Target, an HNH homing endonuclease: MIEIWKDIPNFEGIYQISNTGKVKSIERIVVCSDGQLKPVKERLISFGDNGHGYKFCYLWKNNKSYRHYIHRLVADAFVNNPNPKNYTEINHINSITYDNNYINLEWCNRSLNMKAAYKAGHRDNHKKIKYSNKPIFKYGK

Starting minibinder: QEEVDFEDLQLISQYPMPPGPVVFQDEDTGDVYVALADEEQDLPSEPVKVNYEGLLRTLADDDFDLEEFGKKIKSSKLKKLQ

Predicted structure:
Amino acid sequence: MIEIWKDIPNFEGIYQISNTGKVKSIERIVVCSDGQLKPVKERLISFGDNGHGYKFCYLWKNNKSYRHYIHRLVADAFVNNPNPKNYTEINHINSITYDNNYINLEWCNRSLNMKAAYKAGHRDNHKKIKYSNKPIFKYGK
Amino acid sequence: QEEVDFEDLQLISQYPMPPGPVVFQDEDTGDVYVALADEEQDLPSEPVKVNYEGLLRTLADDDFDLEEFGKKIKSSKLKKLQ
Repeated sequence: MIEIWKDIPNFEGIYQISNTGKVKSIERIVVCSDGQLKPVKERLISFGDNGHGYKFCYLWKNNKSYRHYIHRLVADAFVNNPNPKNYTEINHINSITYDNNYINLEWCNRSLNMKAAYKAGHRDNHKKIKYSNKPIFKYGK
Repeated sequence: QEEVDFEDLQLISQYPMPPGPVVFQDEDTGDVYVALADEEQDLPSEPVKVNYEGLLRTLADDDFDLEEFGKKIKSSKLKKLQ
């Protein structure tokens, strides 16, 4: 599969999203507050996890950030939405929530998303793993 | 005094369930920053530069108190957590 990159809306010139579910900050020149020019090299952006396998990242603009779910960034950029007014949710077709390749994503409504999850997990009946408020991993001791 | 470009910060650690600390690193300088994510994983305040080793000891403490930690982060000119 050829990896394709697109600008993330409202972050043009800063961040891009790939059809394979990667996010990068692009090579650019940043103007510092004192007027100096700072070159920034291209870097892949690391992801957080909401505790249920949904990956997200923090994208910064004007010294502010909020979480951006990777599946949403991918679907907005690479997945046709046949009914944008009614299809506001995104389904992972194979039910693997960290698999954000665009071929695994589809726009749906809440009812279709619930039916897809039931059909995929009908023989499974698994419940999500619960996480505590303590860190999943320990920093070096 | 110190210039920080938040666009260069990389997420290196988080609590799995918000609210809680989120840790970033500037890959160019190695400097470490911490912010508190709210219940929706958003960052309502700017990251604060911290001493990484001190942060790790604080987060690993069995008596860690998120509310008290938040008060320390909100104090001006926080340089170290210890």

The binder lies across target strands bearing F56, Y58 and R67, and reaches loops carrying R43, S46, W60 and P135 to Y139. All structures and binding outcomes here are computed, not measured. Each step mutates the baseline, the best design so far. Mutated residues are the binder's, and the partners they contact are the target's.

The first step is F6P/P16I/Q41D. Helical F6 packs against target W60 and N63, loop P16 against I136, and loop Q41 against F56 and R67, its backbone hydrogen-bonding to Y58. Should this variant bind worse than the baseline? Yes, far worse by prediction, with no reliable pose. Proline may disrupt the helix while removing an aromatic contact, though any of the mutations could be responsible.

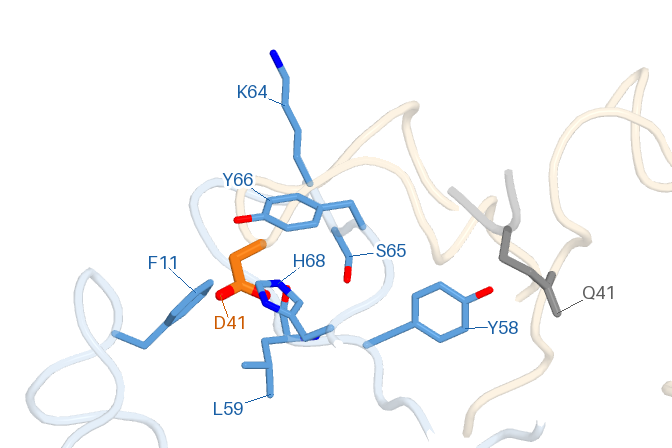
Q41D overlaid on the baseline pose near target Y58, S65 and Y66, with the old side chain gray, the new orange and the target blue. The close-ups each come from a single predicted structure, whose polar contacts are dashed; the text follows the consensus of the predictions, so the two can differ.

In P44V/E46N, loop residue P44 has no lasting partner, while E46 rests on target N63. Is binding tighter or looser? Tighter, the prediction says, and this becomes the baseline. Neither new residue holds a steady contact, but the pose shifts: binder D42 gains a salt bridge to target R67, and binder E3 leaves target C32 and S33. The benefit may be indirect, through a reshaped loop.

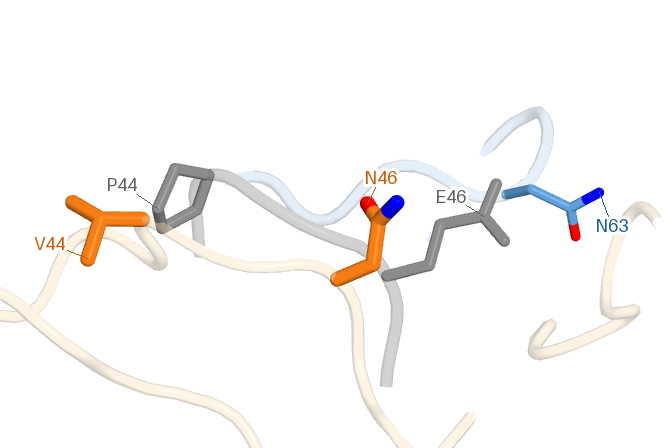
P44V/E46N beside target N63.

Strand residue I12 grazes target K138 to G140, and loop residue L43 packs against Y58 and S65. Does I12Y/L43D improve binding? No, predicted binding is much worse, and no dependable pose emerges. Aspartate probably suits the aromatic surface poorly, and the bulkier tyrosine may add crowding.

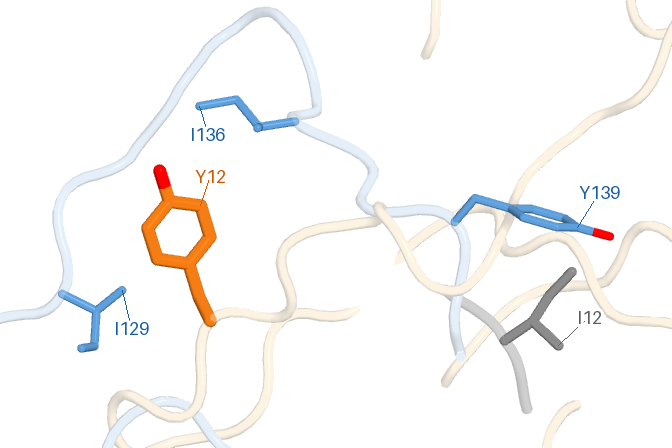
I12Y overlaid on the baseline pose near target I129, I136 and Y139.

Q25G/D42G replaces a strand residue with no regular partner and the loop aspartate paired with target R67. Is it an upgrade? No, a steep predicted downgrade, without a trustworthy pose. Glycine cannot form the salt bridge and may also loosen the strand.

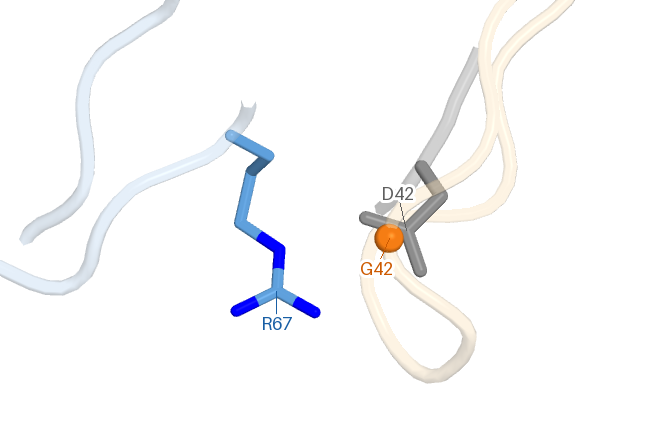
D42G overlaid on the baseline pose beside target R67.

Helical D5 touches target C32 and hydrogen-bonds to S33. Strand residue L11 packs on Y58, its backbone bonding to S46, and D42 pairs with R67. Does D5T/L11H/D42W retain, exceed or fall short of the baseline's binding? It is predicted to fall far short and cannot be placed reliably. Losing both a nonpolar contact and a charge pair is a plausible cause.

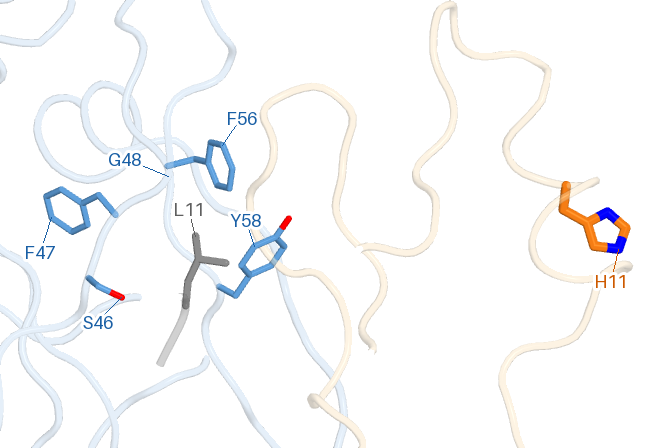
L11H overlaid on the baseline pose near target S46, F56 and Y58.

D5F/F24I alters the same partner of target S33, along with strand residue F24, which sits against Y58 and W60. Should we expect weaker binding? Yes, much weaker in the model, with no convincing pose. Phenylalanine lacks aspartate's hydrogen-bonding side chain, and isoleucine may cover the target's rings less well.

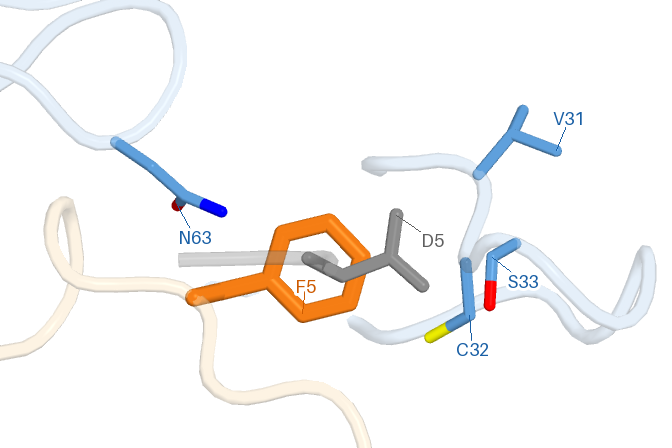
D5F near target V31, C32, S33 and N63.

P16Q/Q41E/K79L changes three loop positions. P16 brushes target I136, Q41 packs on F56 and R67 with a backbone bond to Y58, and K79 has no stable contact. Does it bind more tightly or more loosely? More tightly by prediction, so all three mutations carry forward. E41 keeps glutamine's contacts, Q16 skims target D49 to G51, K134 and I136, and binder M17 gains G51 and H52. Glutamate preserves a reach that the earlier aspartate lacked and brings negative charge near R67, which may help, though its share is unknown.

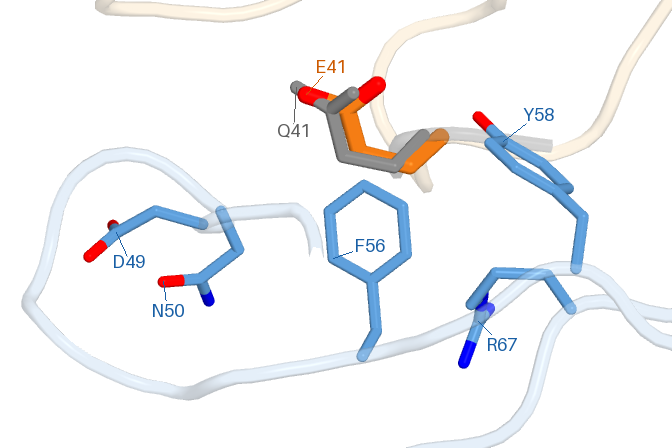
Q41E among target F56, Y58 and R67.

Q16P/P18M reverses one of those mutations and replaces a loop proline that only brushes target N50. Does it improve binding? No, it is predicted to be roughly neutral, and the baseline stays. P16 grazes target D49 and G51, while M18 finds no steady partner. Binder E41 gains a hydrogen bond to target Y69, perhaps offsetting the lost contacts of binder D8 with R28 and M17 with H52.

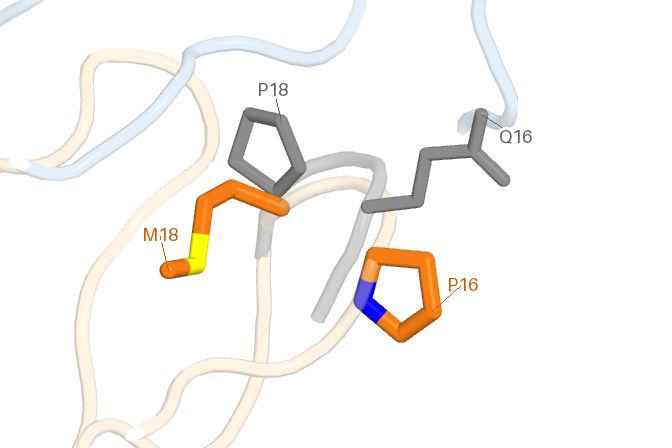
Q16P/P18M, with the old binder overlaid on the new pose and no target residue near enough to draw.

P18N/E27S replaces that same proline and a loop glutamate salt-bridged to target R43. Is this an upgrade? Yes, a predicted upgrade, and the new baseline. S27 still touches R43, while N18 has no lasting contact. The pose shifts: binder D8 trades target R28 for K38, L11 takes over from S13 against target F137, and I12 packs on Y139. This reseating may outweigh the lost salt bridge.

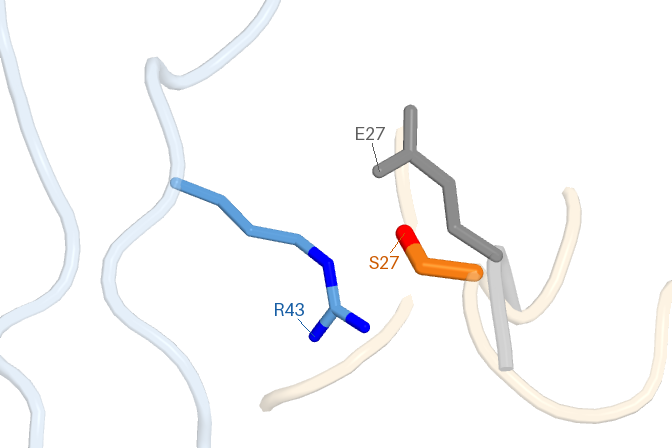
E27S beside target R43.

Loop residue Q16 now packs against target I129, K130 and I136 and shares a backbone hydrogen bond with S132, while M17 touches N133. Does Q16F/M17Q match, exceed or fall short of the baseline? It falls short in the prediction. F16 keeps only I136, Q17 merely skims K130 to S132, and binder Q14 loses its backbone bond to target I136. The loop seems to fit less closely, despite gains elsewhere.

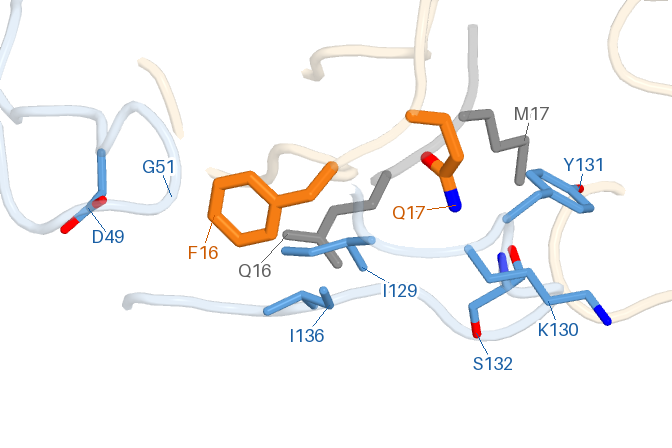
Q16F/M17Q near target I129 to S132 and I136.

F6R/L43G changes two residues that pack on target W60, with F6 also touching N63 and L43 touching Y58. Should it bind worse? Yes, the predicted loss is large. R6 hardly reaches its partners, and G43 only grazes S65 and Y66. Binder L9 and V44 move onto target W60 and Y58, but apparently cannot replace the lost hydrophobic packing.

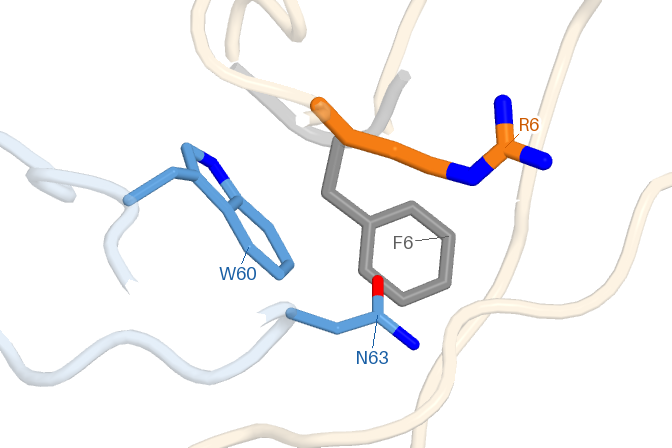
F6R beside target W60 and N63.

In E41I/L59H, E41 packs on target F56 and bonds through its backbone to Y58, while helical L59 just reaches N133. Tighter or looser? Far looser, as modelled. The pose shifts, I41 only brushes Y66, H59 has no steady partner, and binder E40 and D42 both lose target R67. A branched, nonpolar residue at 41 may unseat this acidic loop.

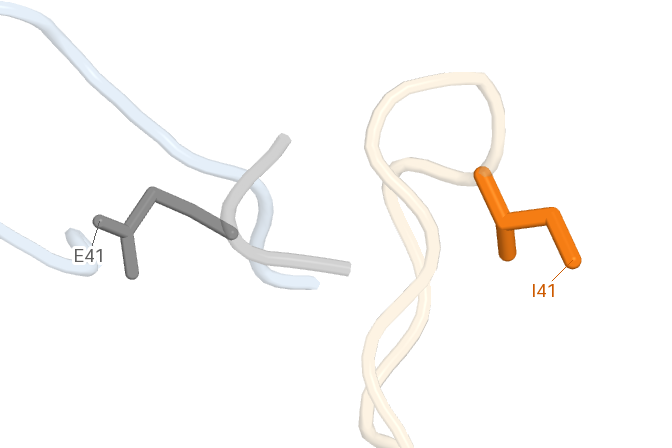
E41I, with the old binder overlaid on the new pose and no target residue near enough to draw.

F24 and L43 both lie against target Y58 and W60, and loop residue D28 pairs with R43. Does F24L/D28N/L43M improve binding? No, predicted binding drops sharply, leaving no credible pose. The swaps look mild, but together they remove a charge and reshape the hydrophobic surface, suggesting that shape matters here.

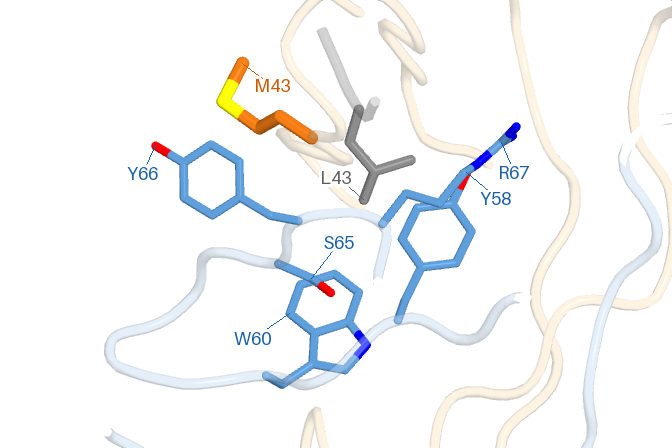
L43M near target Y58, W60 and S65 to R67.

N18 has no regular partner, F24 covers target Y58 and W60, and the loop backbone at E40 bonds to R67. Is N18V/F24R/E40I an upgrade? No, a major computed downgrade, with the pose unresolved. Arginine may be costly to bury against the rings, and isoleucine removes an acid near R67.

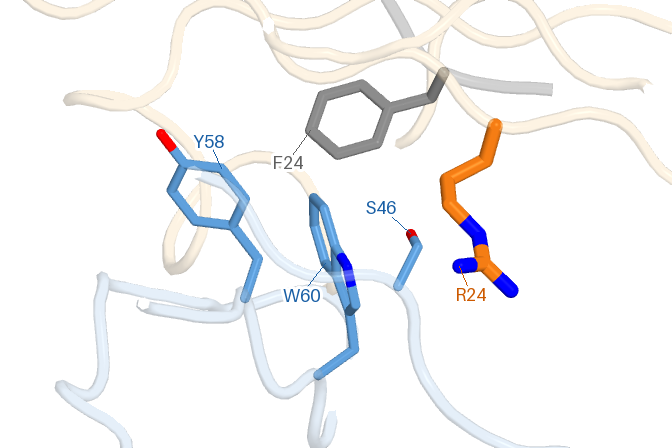
F24R overlaid on the baseline pose near target S46, Y58 and W60.

L11 lies against target Y58 and F137 with its backbone bound to S46, Q25 lacks a steady contact, and D42 pairs with R67. Does L11A/Q25E/D42R keep, beat or trail the baseline's binding? It trails by a wide predicted margin and has no reliable pose. Alanine probably leaves a gap, while R42 would face a like charge.

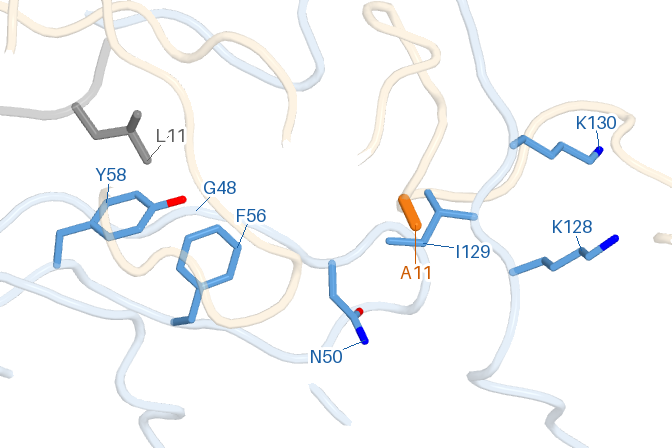
L11A overlaid on the baseline pose near target G48, F56 and Y58.

D28N/L43G alters the salt bridge to target R43 and the leucine on Y58 and W60. Should binding be weaker? Yes, it is expected to be far weaker. N28 only skims K38 and R43, G43 grazes S65 and Y66, and binder E40 and E41 lose their backbone bonds to the target. G43 leaves the rings as it did before, suggesting that leucine helps seat this loop.

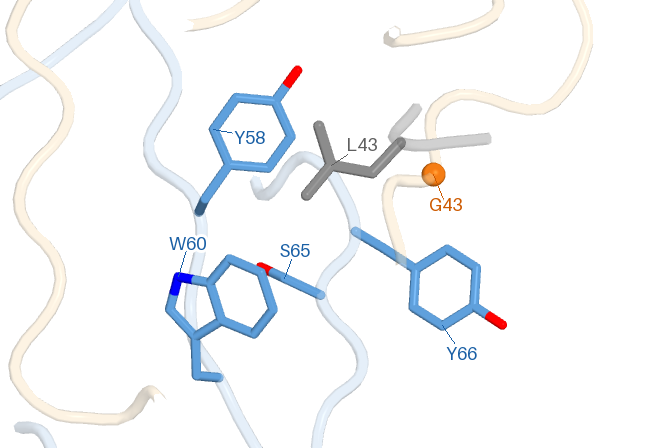
L43G near target Y58, W60, S65 and Y66.

F6L/L11S changes the ring against target W60 and N63 and the leucine against Y58 and F137. Is binding tighter or looser? Much looser by prediction, with no dependable pose. Both side chains shrink and one turns polar, probably weakening the aromatic-facing surface.

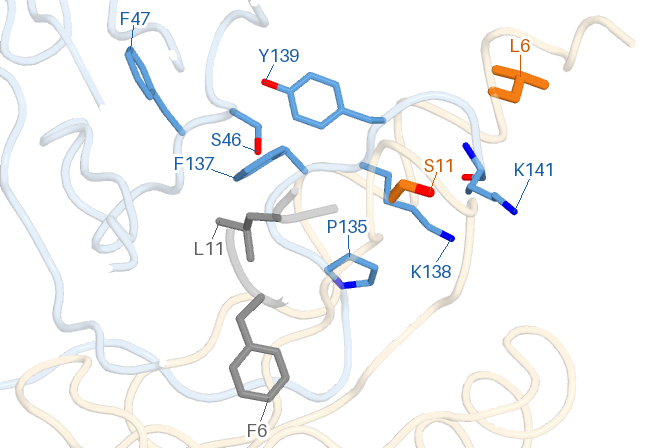
F6L/L11S overlaid on the baseline pose near target S46, F47, F137 and Y139.

The best design combines P44V/E46N, P16Q/Q41E/K79L and P18N/E27S, and is predicted to bind far better than the start, with a confidently modelled interface: QEEVDFEDLQLISQYQMNPGPVVFQDSDTGDVYVALADEEEDLVSNPVKVNYEGLLRTLADDDFDLEEFGKKIKSSKLLKLQ

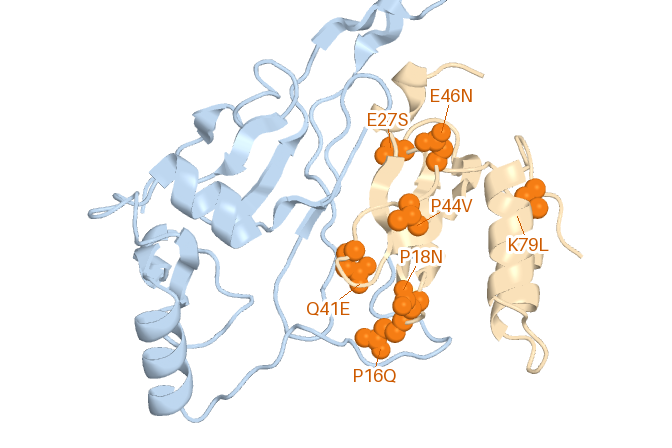
The final complex, with the target pale blue, the binder pale orange and the changed side chains as orange spheres.

Because mutations always come in groups, each position's role is an inference. The predictions favor hydrophobic cover for target Y58, W60 and F137, supplied by binder F6, L11, F24 and L43. Around it, they favor acids facing basic residues: binder D42 at target R67, D28 at R43, E7 at R28, and D5 and D8 at K38, although binder position 27 can do without its charge. They also favor glutamate or glutamine at binder 41 against target F56, and the backbone bonds from binder L11, Q14 and Q16 to target S46, I136 and S132. They disfavor shrinking, charging or even mildly reshaping the four hydrophobic residues, and removing the acid at 42. The predicted gains all come from loop mutations that leave those residues in place.